The target is the TipAS antibiotic-recognition domain-containing protein from Morganellaceae, possibly a single domain of it.

Target sequence: MIKLSQEQVGKFIDAEDEAYITNVRKQIQSEHAELVRDESEQSLHKRLKEAYLDLIDMGFKDEKLIRSYLYLVAFNRNYHASPEIKNMLNAGDNPEQQYRDYLLILDNLMKRKH

Starting minibinder: MEKRSLKFTARELRKLLEFYYDFYSFMAKIKEKEGNSEEAEEYAEKARETFDELMELADKYPDDGDEIIVLEGYYD

Predicted complex (target, then binder):
């Protein structure tokens, strides 16, 4: 039986995932430079990658939802680490559906005020 | 039409709304600086709506209690 070291069983990222993260980072830097003005490209990339991999581990597959989440991560360094966000995502059986429902509920809450 | 609901504590909901208030406020400033007044106003309106919700939440639950709030939304 082959045993892998703790480092070898860490999260693996393939070229497609790295290309996606790079594309999202470049889009943020291009469209919303003010969001990340004081942050190095390397630091932003690392934060987006960590959040992306966590979302994939949770079962996210919808690229639009992933992108929307990563934009908030870029805006607020504490977003992904927030206990409130983690609690919301993990309150049900499907974290992606919880995020989708949260966005729907937020939208409906705002519309009733008009 | 499919109904969905989520439960929050008042504290959780306040924090979630605060994240979006900060985001919408920032985006309004950015779009105004870029000269895109139409988008800037759209984000500013969303920020005001979110702020109003935060004020209502604070009025109903002034102590950030563990009161459970159930919110609903509808697909389609």
């Amino acid at each position: 039986m082959i045993k892998l070291s703790q480092e070898q069983v860490g999260k693996f990222i393939d070229a497609e995932d790295e290309a996606y993260i790079t594309n999202v980072r470049k889009q943020i830097q291009s469209e919303h430079a003010e969001l990340v003005r004081d942050e190095s490209e390397q630091s932003l990339h690392k934060r987006l990658k960590e959040a992306y991999l966590d979302l994939i581990d949770m079962g996210f597959k919808d690229e639009k939802l992933i992108r929307s989440y990563l934009y908030l991560v870029a805006f607020n360094r504490n977003y992904h680490a927030s206990p409130e966000i983690k609690n919301m995502l993990n309150a049900g059986d499907n974290p992606e559906q919880q995020y989708r429902d949260y966005l729907l509920i937020l939208d409906n809450l705002m519309k009733r005020k008009h | 039409m499919e109904k969905r609901s989520l439960k929050f504590t008042a504290r959780e909901l306040r924090k979630l709304l605060e994240f979006y208030y900060d985001f919408y406020s920032f985006m309004a400033k950015i779009k105004e600086k870029e000269g895109n007044s139409e988008e800037a106003e759209e984000y500013a309106e969303k920020a005001r709506e979110t702020f109003d919700e935060l004020m209502e939440l604070a009025d109903k639950y002034p102590d950030d209690g563990d009161e459970i709030i159930v919110l609903e939304g509808y697909y389609d």

All structures and binding effects below are model predictions, and experiments might show something different.

The first variant, Y20M, ranked lower than the starting design. Y20, in the binder's first helix, had rested against target L72, Y102 and L106. With methionine the binder could not be placed reliably, so it is only an inference that the tyrosine's ring or hydroxyl was missed.

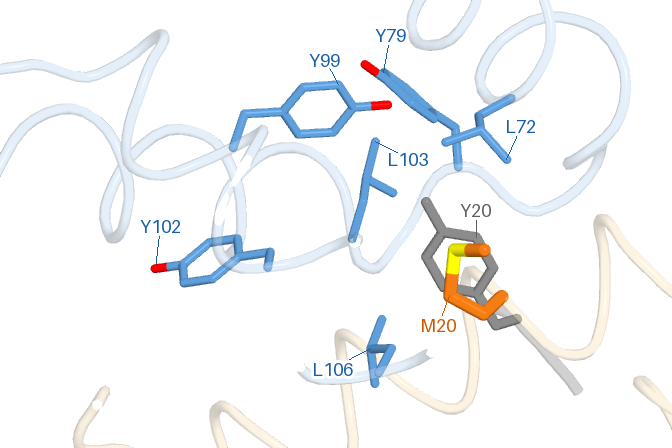
Y20M near target L72, Y102 and L106, with the old side chain in gray, the new one in orange and target residues in blue. Here and below, any dashes link polar atoms that lie close in one sampled model; the text counts only contacts that most of the models share.

F19I, in the same helix, left the ranking about where it was. The phenylalanine had touched target N76, Y79 and S82, whereas isoleucine reached only Y79, and binder E49 picked up target H114. A smaller hydrophobic side chain seemed adequate here, but the starting design remained the incumbent.

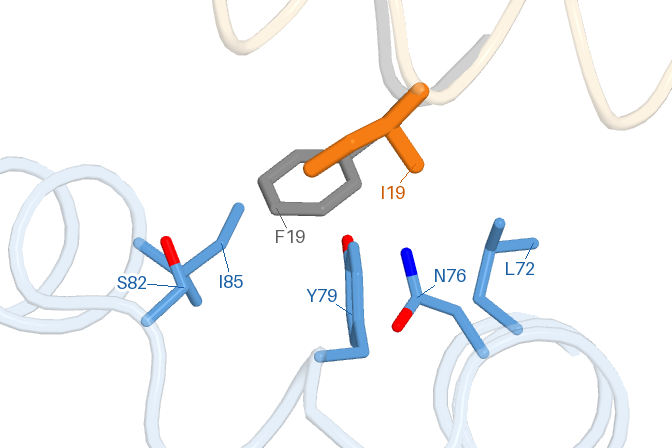
F19I beside target N76, Y79 and S82.

Y20L was strongly disfavored by the calculation. Leucine offered a shorter, purely aliphatic side chain where tyrosine had met target L72, Y102 and L106, and no dependable complex was predicted. Hydrophobic character alone was apparently not enough at this position.

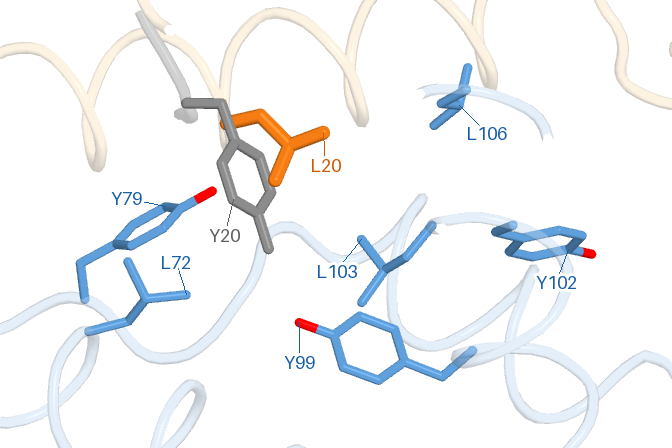
Y20L among target L72, Y99, Y102 and L106.

The predicted effect of L6Q, in the binder's first strand, was negative. Leucine had lain against target D101, Y102 and I105. Glutamine kept D101 and I105 and hydrogen-bonded to D101, but lost Y102. Nearby contacts shifted too, and binder E12 lost its hydrogen bond to target N87. The new polar bond probably did not repay the lost nonpolar packing.

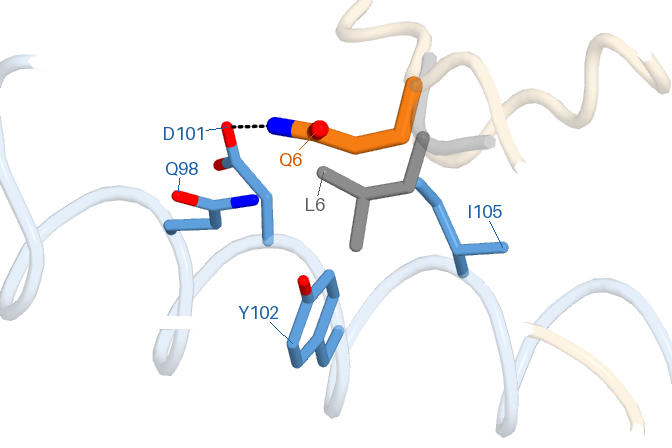
L6Q with target Q98, D101, Y102 and I105.

F8W, further along that strand, was expected to hurt badly. The phenylalanine had leaned on target Y102, and the tryptophan variant had no trustworthy binding pose. The larger indole may not have fitted, though there were no new contacts to check this against.

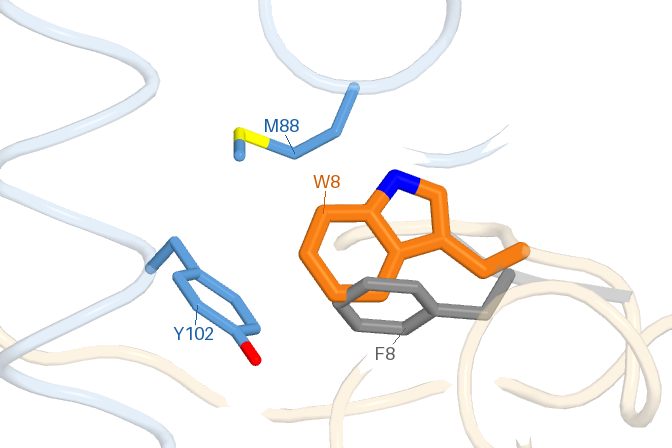
F8W laid onto the earlier design's pose, near target M88 and Y102.

E12Y/Y75T ranked far below the incumbent. Binder E12, in the first helix, had touched target E84 and hydrogen-bonded to N87. Binder Y75, in the second strand, had hydrogen-bonded to target Q97 and D101 while lying along R100 and L104, a span that threonine is probably too short to cover. The variant's placement was uncertain, and the loss could not be assigned to either mutation alone.

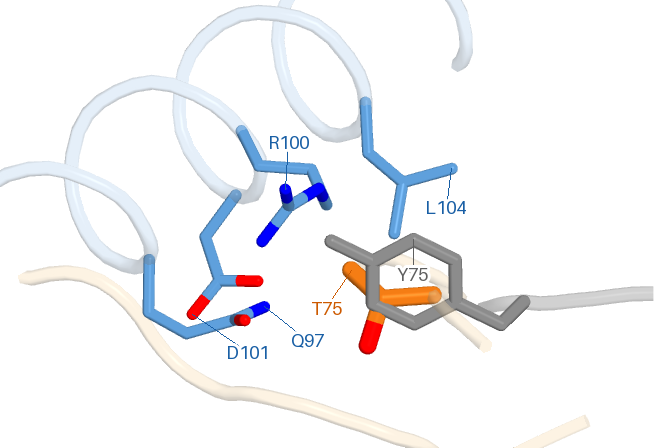
Y75T laid onto the earlier design's pose, with target Q97, R100, D101 and L104.

E53Y, in the second helix, was expected to be a stronger binder and became the incumbent. Glutamate had touched target L109, M110 and K113, with salt bridges to R112 and K113. Tyrosine gave up those bridges and lay against L109 and R112. Elsewhere, the backbone of binder L16 gained a hydrogen bond to target Y102, while binder F8 lost contact with that residue. A ring against leucine and arginine may have been worth more than the charge pairs.

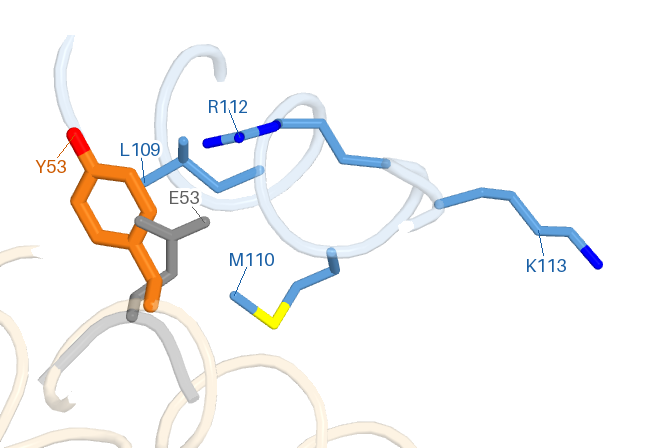
E53Y alongside target L109, M110, R112 and K113.

On that background, Y20D ranked higher and was carried forward. In the incumbent, Y20 had contacted target L72, Y102, L103 and L106 and hydrogen-bonded to Y99. The much smaller aspartate stayed against L106 and hydrogen-bonded to Y102. Binder F8 regained target Y102, and binder L16 reached target M88 while losing its backbone bond to Y102. Given the methionine and leucine results, a hydrogen-bonding group seemed to matter more here than hydrophobic bulk.

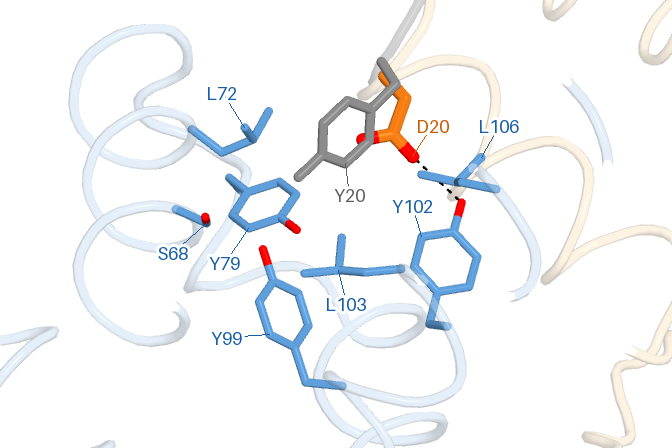
Y20D among target L72, Y99, Y102, L103 and L106.

D20E/K33L made no appreciable difference to the prediction and was not kept. Glutamate preserved the hydrogen bond to target Y102 and the contact with L106, suggesting that either acid could serve. Binder position 33, late in the first helix, had no lasting contact in this comparison as lysine or leucine. Some contacts elsewhere lapsed, including a backbone hydrogen bond from binder Y74 to target N108.

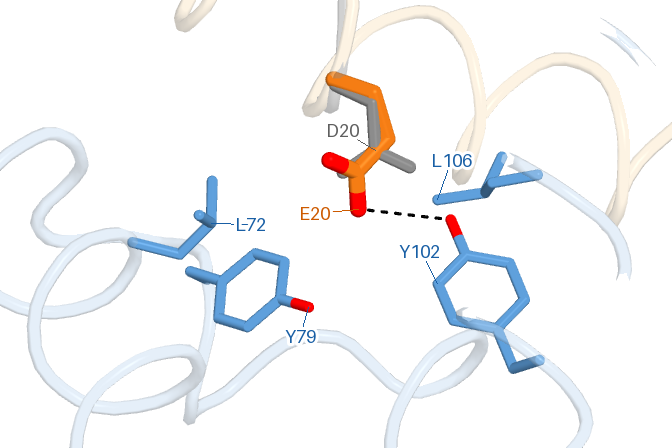
D20E with target L72, Y79, Y102 and L106.

K31H, also in the first helix, ranked level with the incumbent, which stayed in place. Lysine had only grazed target E31 and H32, and histidine made no persistent contact. Binder I30 lost target L35 without evident cost. Position 31 appeared too peripheral to matter much.

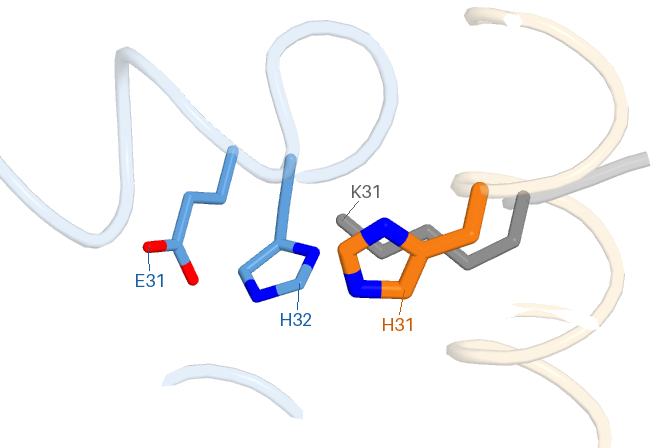
K31H near target E31 and H32.

L6Y had a large negative predicted effect. Like glutamine, tyrosine hydrogen-bonded to target D101 and stayed against I105 but lost leucine's contact with Y102. Binder M27 and Y75 also came away from target L35 and R100, respectively. A polar tip again seemed a poor substitute for packing against Y102, and the rigid ring may have fitted awkwardly as well.

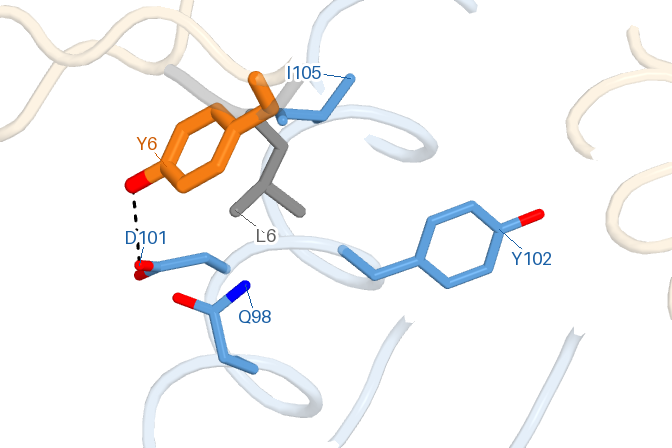
L6Y beside target Q98, D101, Y102 and I105.

The calculation was roughly indifferent to E49N, in the second helix, so the incumbent stood. Asparagine kept glutamate's contact with target M110, hydrogen-bonded to that residue's backbone and reached K113. The backbone bond from binder L16 to target Y102 also returned. These added contacts did not explain the flat result.

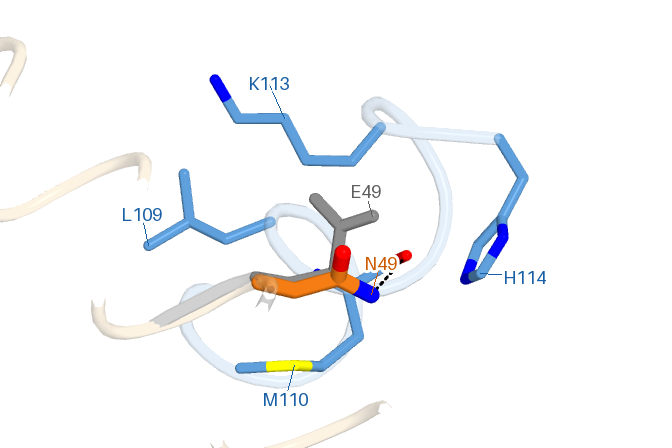
E49N with target L109, M110, K113 and H114.

L6M/E56D was favored by the calculation and became the incumbent. Methionine kept leucine's contacts with target D101, Y102 and I105 and extended to M88 and Q98. In the binder's second helix, D56 just brushed target R112, where E56 had made no stable contact. The backbone hydrogen bond to target N108 passed from binder Y74 to E72, and binder E12 lost its bond to target N87. Methionine's flexible, nonpolar reach was a plausible reason for the gain, but neither mutation was tested alone.

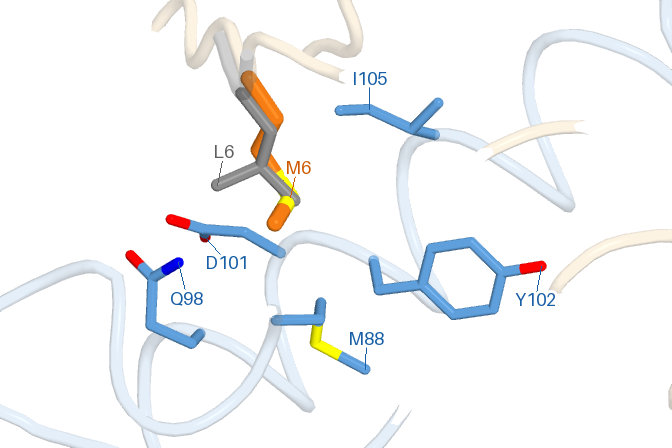
L6M among target M88, Q98, D101, Y102 and I105.

M6I/Y53E was expected to be a much weaker binder. The shorter, branched isoleucine held target D101, Y102 and I105 but no longer reached M88 or Q98. Glutamate at binder position 53 touched target L109, as tyrosine had, without recovering its earlier salt bridges. Binder D20 also lost target L106. Both mutations may have contributed, since one shortened the reach at position 6 and the other reversed a favored change.

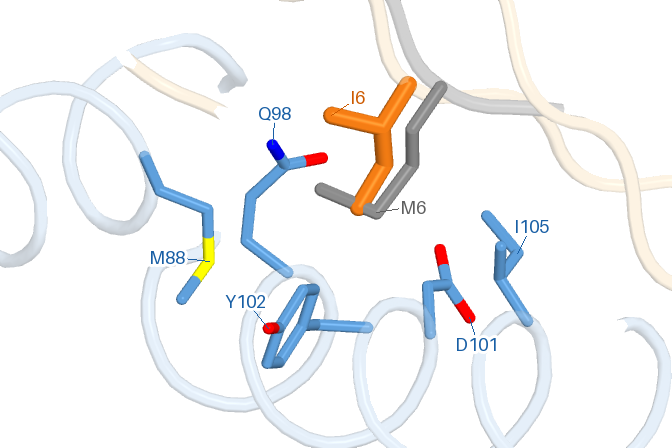
M6I with target M88, Q98, D101, Y102 and I105.

R4V, in the first strand, had an essentially neutral predicted effect and was not adopted. Arginine had formed a salt bridge with target D101 and touched L104, while valine only rested against D101. The backbone bond from binder E72 to target N108 disappeared too. The salt bridge seemed dispensable, perhaps because water competes well for such charges.

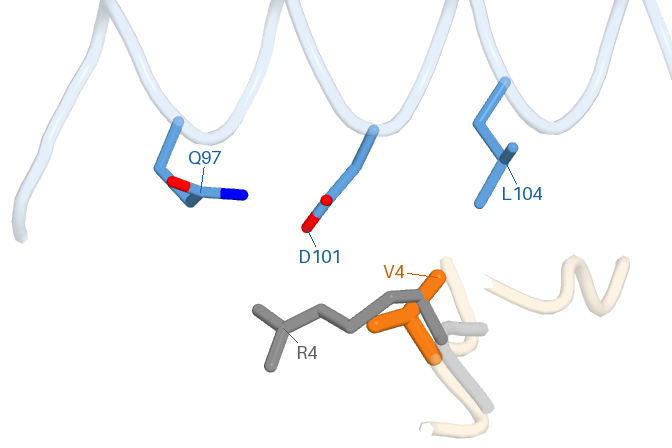
R4V near target Q97, D101 and L104.

D20F ranked far lower than the incumbent. Phenylalanine sat against target L72, Y102 and L106, much as the original tyrosine had, but could not make aspartate's hydrogen bond to Y102. Binder L16 and F19 lost target M88 and I85, respectively, and binder K33 came close to the like-charged target R37. As with methionine and leucine, the lack of a polar group was a likely cause.

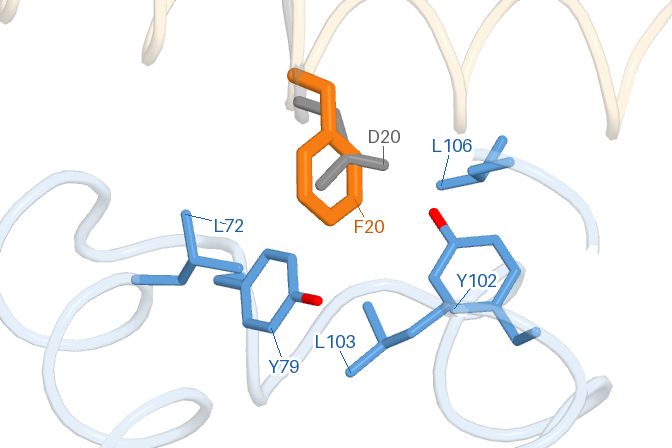
D20F among target L72, Y102, L103 and L106.

The best design overall was L6M/Y20D/E53Y/E56D, which ranked far above the start and had a confidently predicted interface.

Final sequence: MEKRSMKFTARELRKLLEFDYDFYSFMAKIKEKEGNSEEAEEYAEKARETFDYLMDLADKYPDDGDEIIVLEGYYD

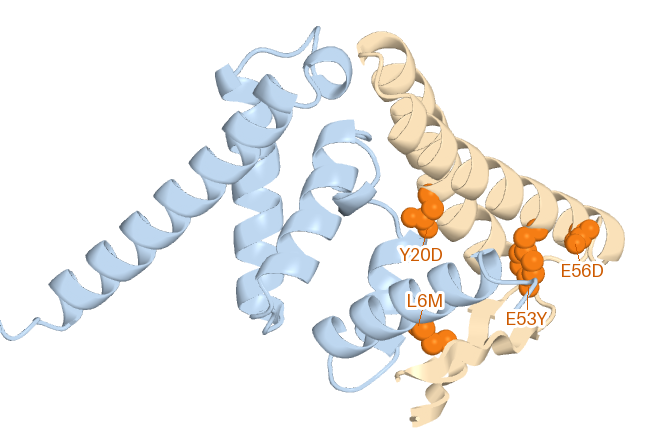
The whole final complex, with the target in pale blue, the binder in pale orange and the side chains that differ from the start as orange spheres.

The predictions favored a binder that surrounded target Y102 with nonpolar side chains at positions 6, 8 and 16 and offered it a hydrogen bond from position 20. Aspartate was preferred to tyrosine at 20, with glutamate apparently comparable. Position 6 did best with a flexible, nonpolar chain reaching target M88 and Q98, although methionine was only seen together with E56D. At position 53, tyrosine against target L109 was preferred to glutamate.

The rest of the modelled interface was less thoroughly probed. Binder F19, F23 and F26 covered a surface including target L35, L72, F75 and Y79, with isoleucine tolerated at 19, and binder Y75 hydrogen-bonded to target Q97 and D101. The mutations tried at binder positions 4, 31, 33 and 49 mattered little. The calculation disfavored purely nonpolar side chains at 20, glutamine or tyrosine at 6, tryptophan at 8, and the pairs E12Y/Y75T and M6I/Y53E.